Interviewer: What is the target, and where does the binder sit on it?

Designer: It is YALI0D26576p, a protein from the yeast Yarrowia. The site combines hydrophobic side chains from a helix and several strands with the loops beside them. Every structure and outcome here is computed, with no binding measurement behind it.

Interviewer: The target sequence is: MAEQIRTNLVHQHLWSDVVIHQTKLTDLVHGTPPRTLHPDDAEIRSEWLVPARSNDDWTIKQWDECFREAEGVAGKDVDRMLMAIVDNDSTIVYYFVYKGLVKPRKN

The starting design, a 64-residue minibinder, is: PAEIRVEIYPNKSATIKFKDGDREERKEVEEFEDINDLLDIVRDFLEERGVSPSEFENVTLIFR

The two are predicted to dock like this:
């Protein structure tokens, strides 16, 4: 999956510096888009992506673990990632996911 | 125990499926901007039904 996503980012979406990081938890993809991805972005920034297959079950807790893994590789805070969903027909859909999916108990 | 499954479709719509014994409910989400926006809707759905906030981490997402 990660190689399919890398190829799509480089060749279809024209990303630069796309690298696959093999970790104990999951493969992570890191790269730099050719332009800002969100209207609120002040400048272009590199992004972390999590490969996933369509129809697989994902818990919210598993997503928080992915953020921790990405921060371990990056050596700094990662405030958002992209979920890259690969279908059986090689279609890839990208979703923004921001850190804080599991809210801490306050009361 | 309650089972909460959220089916997510490529057109950025979703179906929230709730099951607690014989009680089954669903809610259609026509359009969301990002996963966090969708999950805010899910949190509201669960709160309306008296589901403990601690169960939120066990919500299951399925990308169709």
């Amino acid at each position: 999956m990660a190689e399919q996503i890398r190829t799509n980012l480089v060749h279809q979406h024209l990303w630069s510096d796309v690298v696959i990081h093999q970790t104990k938890l999951t493969d992570l993809v890191h790269g730099t888009p050719p332009r800002t991805l969100h209207p609120d972005d002040a400048e272009i920034r590199s992004e972390w992506l999590v490969p996933a297959r369509s129809n697989d079950d994902w818990t919210i807790k598993q997503w928080d673990e992915c953020f921790r893994e990405a921060e371990g590789v990056a050596g700094k805070d990662v405030d958002r990632m992209l979920m890259a969903i690969v279908d059986n027909d090689s279609t890839i859909v990208y979703y923004f996911v921001y850190k804080g999916l599991v809210k801490p108990r306050k009361n | 125990p309650a089972e909460i499954r959220v089916e997510i479709y490529p057109n950025k719509s979703a179906t929230i499926k709730f099951k607690d014994g014989d009680r089954e409910e669903r809610k259609e989400v026509e359009e969301f901007e990002d996963i966090n926006d969708l999950l805010d809707i899910v949190r509201d759905f669960l709160e309306e039904r008296g589901v403990s906030p601690s169960e939120f981490e066990n919500v299951t997402l399925i990308f169709r």

How do they meet?

Designer: The binder's last strand makes backbone hydrogen bonds with target Asn55 and Trp58. Its first helix lies against the target from Tyr95 to Lys103, and its second meets target Ile60 and Lys61. Each candidate is a substitution in the parent, the best design so far, and is judged against it.

Interviewer: For leucine 61 to serine, which way does binding move?

Designer: Downward: predicted binding deteriorates sharply. In the last strand, binder Leu61 bonds to the backbone of target Trp58 and rests against Ile60. With serine, no reliable bound arrangement emerges, perhaps because a small polar group cannot cover this hydrophobic surface.

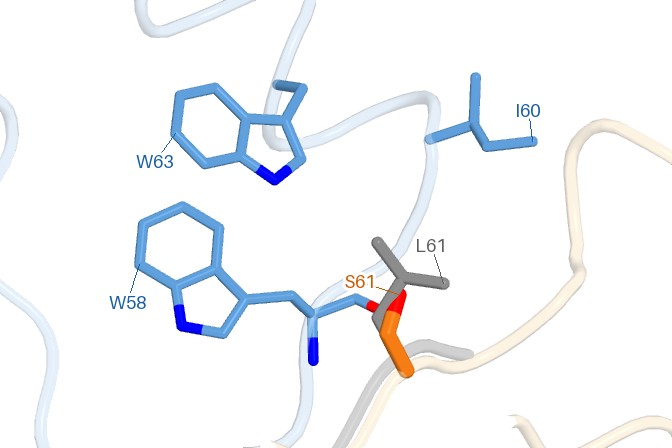
Leucine 61 to serine near target Trp58, Ile60 and Trp63, with the old side chain gray, the new one orange and target residues blue. Each close-up shows one of several predicted models, with close polar atoms joined by dashes; the text follows the consensus of the predictions, so the two can differ.

Interviewer: Could phenylalanine 63 to tyrosine give a tighter hold?

Designer: No, a looser hold is predicted. Further along that strand, binder Phe63 nestles against target Met83, Ile85 and Tyr95. Tyrosine keeps the backbone bond to target Asn55 but loses Tyr95, and binder Glu57 leaves target Val102. The added hydroxyl may suit this largely nonpolar patch poorly.

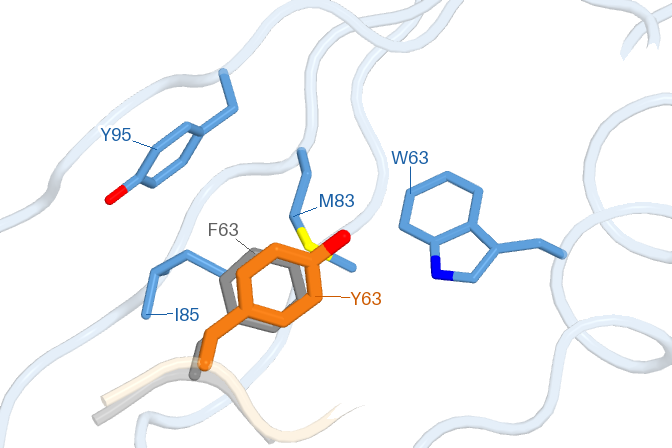
Phenylalanine 63 to tyrosine among target Trp63, Met83, Ile85 and Tyr95.

Interviewer: Is arginine 64 to histidine positive, negative or null for affinity?

Designer: Negative, the prediction says. Either residue at the binder's tail hydrogen-bonds to target Asn55, so the contacts don't explain the drop.

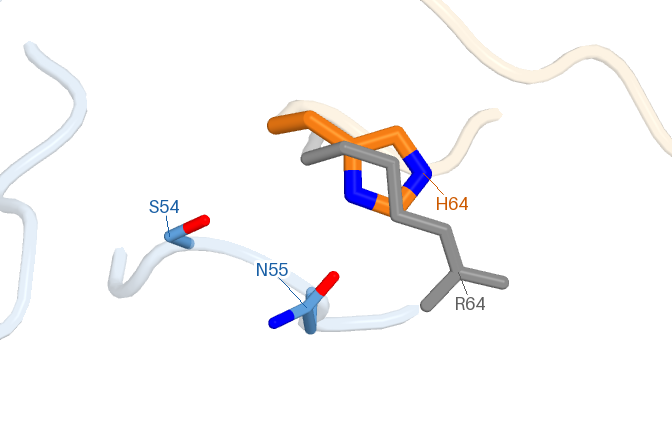
Arginine 64 to histidine beside target Ser54 and Asn55.

Interviewer: Would asparagine 58 to threonine tighten or loosen the grip?

Designer: Loosen it, as modelled. Binder Asn58, in the second helix, only grazes target Thr59, and threonine has no lasting contact. Binder Asn36 gains target Leu101, but binder Glu57 and Val59 lose their backbone bonds to the target. Threonine's branching may distort the local backbone.

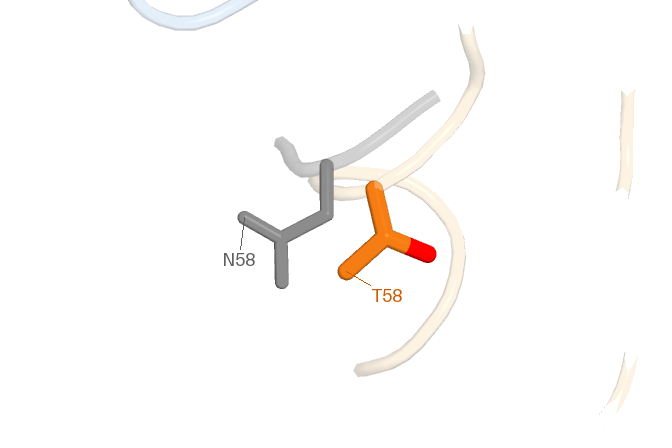
Asparagine 58 to threonine, with no target residue near enough to draw.

Interviewer: Is arginine 43 to alanine an upgrade over the parent?

Designer: No, it's a predicted downgrade. From the first helix, binder Arg43 hydrogen-bonds to the backbone of target Leu101 and lies against Lys103, despite their like charges. Alanine seems too short to reach either. Binder Glu57 also loses its backbone bonds, although binder Phe63 gains target Trp58.

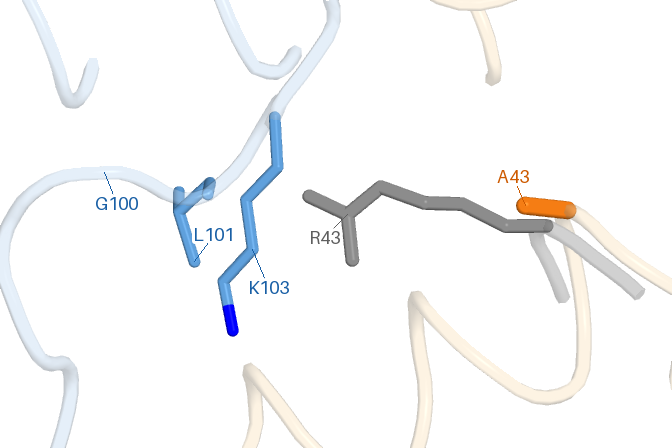
Arginine 43 to alanine near target Gly100, Leu101 and Lys103.

Interviewer: In which direction does glutamate 57 to lysine take binding?

Designer: Downward, by prediction. Binder Glu57, in the second helix, makes backbone bonds with target Ile60 and Lys61 and leans on Lys61 and Val102. Lysine merely brushes the target, and binder Val59 stops packing against target Ile60. Repulsion from target Lys61 is a plausible cause.

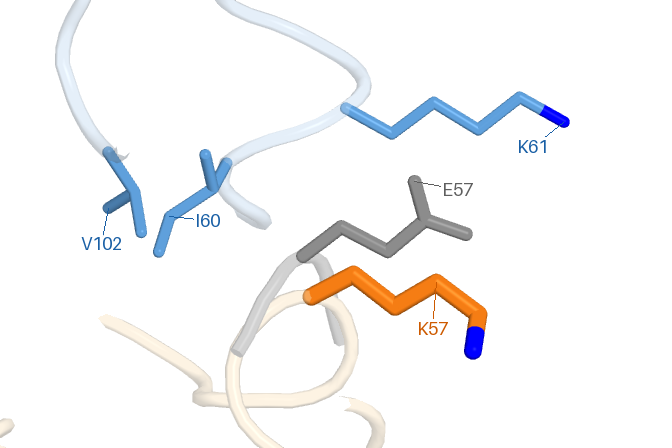
Glutamate 57 to lysine near target Ile60, Lys61 and Val102.

Interviewer: Could glutamate 57 to isoleucine strengthen the hold?

Designer: No, the computed hold stays similar. Isoleucine still meets target Lys61 and Val102 and keeps the backbone bond to Lys61, though not to Ile60. That suggests the negative charge is dispensable.

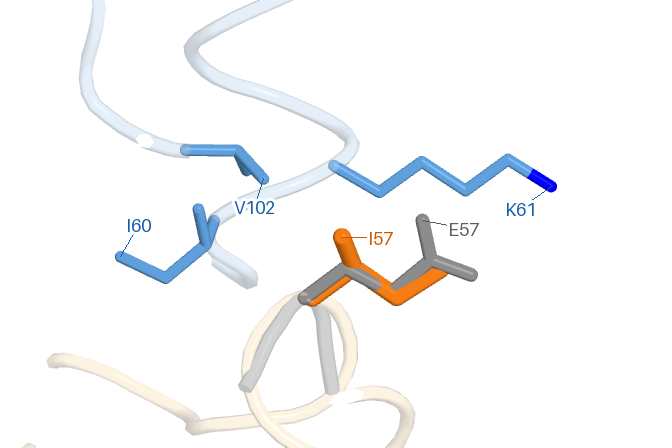
Glutamate 57 to isoleucine near target Ile60, Lys61 and Val102.

Interviewer: How do you rate phenylalanine 63 to valine?

Designer: Most likely negative for predicted affinity. Valine keeps target Ile85 and adds a backbone bond to Asp56, but loses Met83 and Tyr95, probably for lack of reach. Binder Asp40 gains a salt bridge with target Lys103, while binder Glu57 loses its backbone bonds. The starting design remains the parent.

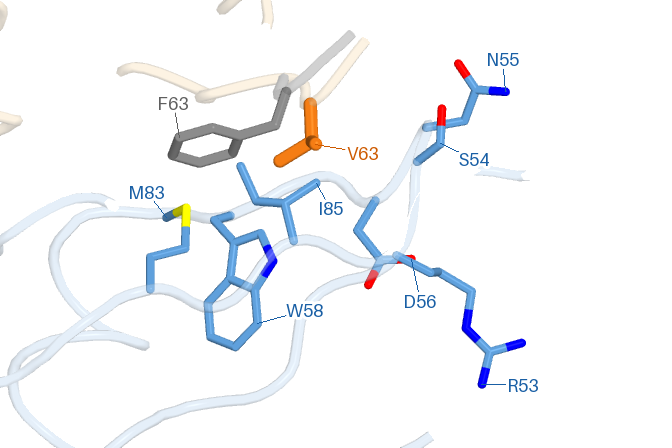
Phenylalanine 63 to valine near target Asn55, Asp56, Trp58, Met83 and Ile85.

Interviewer: Would leucine 61 to tyrosine tighten or loosen the grip?

Designer: Tighten it, in the prediction, so this candidate becomes the parent. Tyrosine keeps the backbone bond to target Trp58 and trades contact with Ile60 for Trp58 and Trp63. Binder Phe63 now meets both tryptophans too, and binder Ile35 reaches target Trp63. This aromatic cluster seems to outweigh the backbone bonds that binder Glu57 loses.

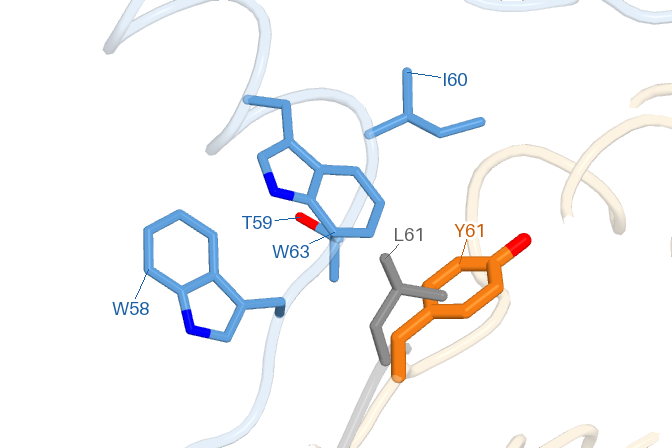
Leucine 61 to tyrosine among target Trp58, Thr59, Ile60 and Trp63.

Interviewer: Is arginine 43 to isoleucine an upgrade on this parent?

Designer: No, it's a sideways move in predicted binding, and isn't kept. Binder Arg43 now rests on target Val102, close to the like charge of Arg105. Isoleucine preserves that packing without the charge. Binder Leu39 gains target Trp63 while binder Phe56 loses target Ile60, changes that may cancel.

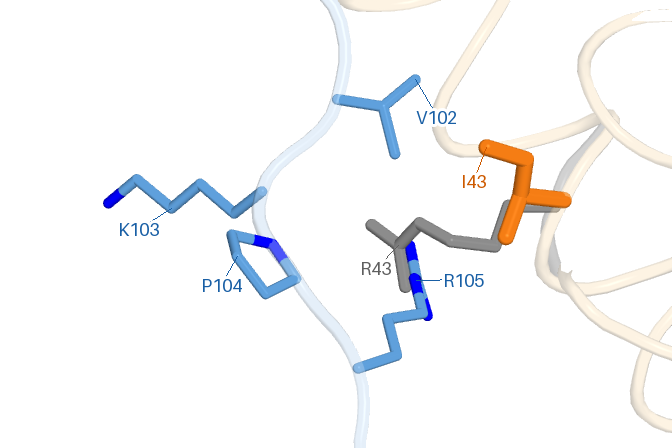
Arginine 43 to isoleucine beside target Val102 through Arg105.

Interviewer: And which way does binding go with arginine 43 to methionine?

Designer: It is expected to deteriorate. Methionine settles on target Pro104 instead of Val102. One nonpolar contact replaces another, which leaves the decline unexplained.

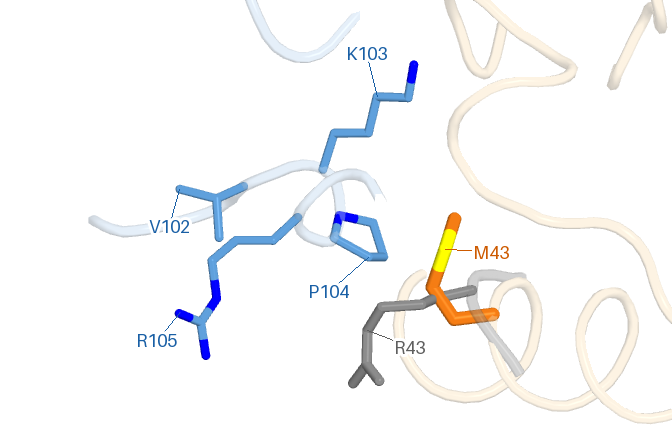
Arginine 43 to methionine beside target Val102 through Arg105.

Interviewer: Could phenylalanine 56 to tyrosine make the hold tighter?

Designer: No, the modelled hold is much the same. Binder Phe56, in the second helix, lies against target Ile60 and Val102, whereas tyrosine only skims Ile60. A new hydrogen bond from binder Glu33 to target His38 might compensate.

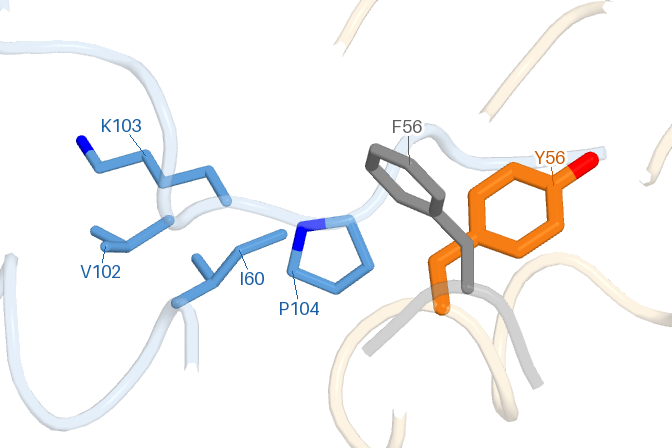
Phenylalanine 56 to tyrosine near target Ile60, Val102, Lys103 and Pro104.

Interviewer: Isoleucine 62 to valine: positive, negative or null?

Designer: Null for computed affinity, most likely. Binder Ile62, in the last strand, touches target Asn55, and valine touches both Asn55 and Asp57. Both side chains are branched and suit a strand, so the missing carbon seems to matter little.

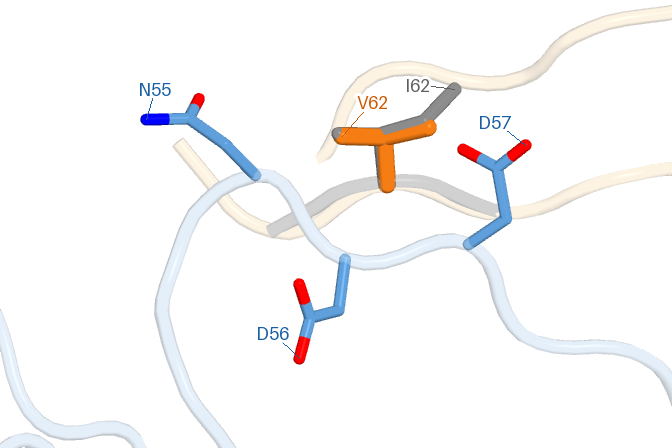
Isoleucine 62 to valine beside target Asn55, Asp56 and Asp57.

Interviewer: What would arginine 64 to glycine do to the grip?

Designer: Loosen it, by prediction. The binder's last residue loses its hydrogen bond to target Asn55 and has no stable contact left. Glycine may let the tail fray, but histidine keeps that bond and also does worse, so something more about arginine probably matters.

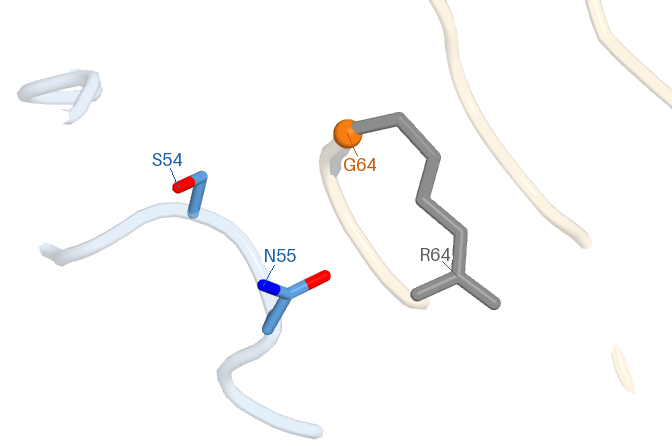
Arginine 64 to glycine beside target Ser54 and Asn55.

Interviewer: Does arginine 43 to tryptophan upgrade the parent?

Designer: No, it's predicted to be a sideways step. Tryptophan exchanges target Val102 for Pro104, just as methionine does, yet without the penalty. The contacts don't account for that difference.

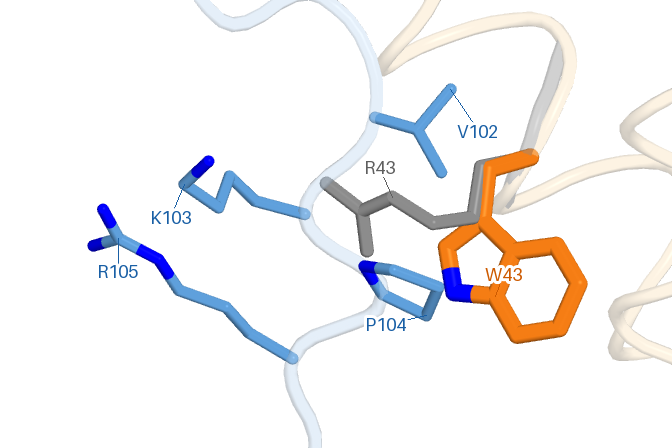
Arginine 43 to tryptophan beside target Val102 through Arg105.

Interviewer: Does proline 53 to methionine move binding up or down?

Designer: Neither, as computed. Binder Pro53, in the second helix, sits against target Pro104, and methionine meets Arg105 instead. It looks like an even trade along the same target loop. The parent still carries only leucine 61 to tyrosine.

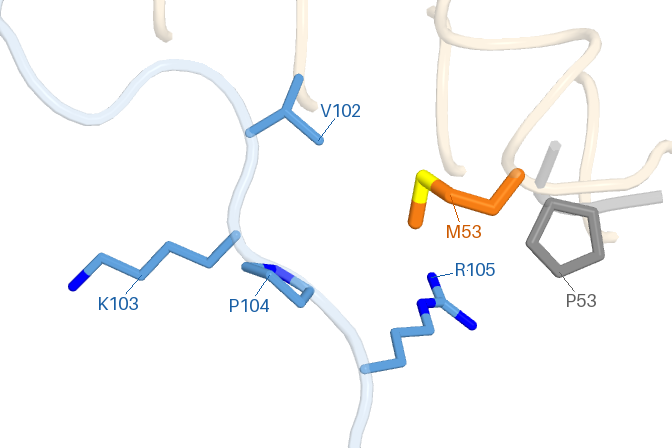
Proline 53 to methionine near target Val102 through Arg105.

Interviewer: Could leucine 39 to valine give a tighter hold?

Designer: Yes, a tighter hold is predicted, and the substitution is kept. Binder Leu39, in the first helix, contacts target Ile60, Leu101 and Val102, and valine gives up only Val102. Binder Arg43 regains its bond to the backbone of target Leu101, again near the like charge of Lys103, and binder Glu57 replaces Phe56 against target Ile60. The smaller side chain may let the target loop settle better against the helix.

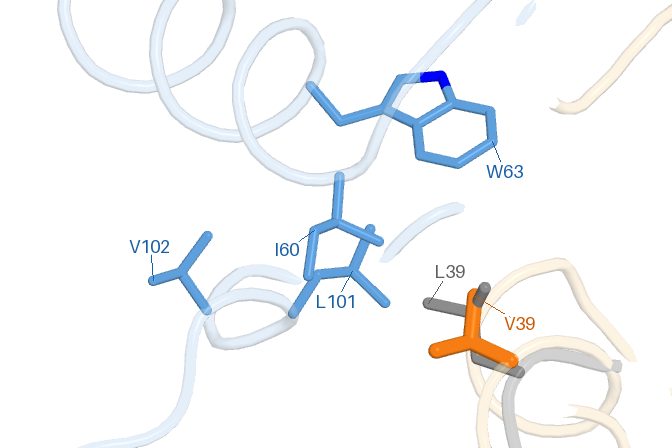
Leucine 39 to valine among target Ile60, Trp63, Leu101 and Val102.

Interviewer: Which design is best overall?

Designer: The one combining leucine 61 to tyrosine with leucine 39 to valine. It is predicted to bind far better than the start, with a confidently modelled interface.

Its sequence is: PAEIRVEIYPNKSATIKFKDGDREERKEVEEFEDINDLVDIVRDFLEERGVSPSEFENVTYIFR

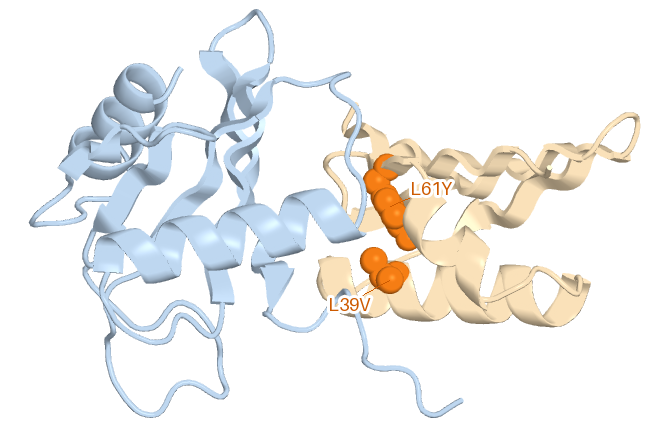
The final complex, with the target pale blue, the binder pale orange and the substituted side chains, Val39 and Tyr61, as orange spheres.

Interviewer: So what does this target want from a binder?

Designer: The predictions favor a strand that bonds to the backbone of target Asn55 and Trp58 and carries aromatic side chains: tyrosine at binder position 61 against target Trp58 and Trp63, and phenylalanine at binder position 63 reaching target Met83, Ile85 and Tyr95. Arginine is the best of the residues tried at binder position 64.

In the first helix, they favor a compact valine at position 39 against target Ile60 and Leu101. Binder Ile35 and Asn36 also contact the target around Tyr95 to Tyr98, though neither is varied here. Binder position 43 accepts arginine, isoleucine or tryptophan, and positions 53, 56, 57 and 62 each tolerate a substitution.

On the binder, the predictions argue against serine at 61, valine or tyrosine at 63, histidine or glycine at 64, alanine or methionine at 43, threonine at 58, and a lysine at 57 beside the target's own Lys61.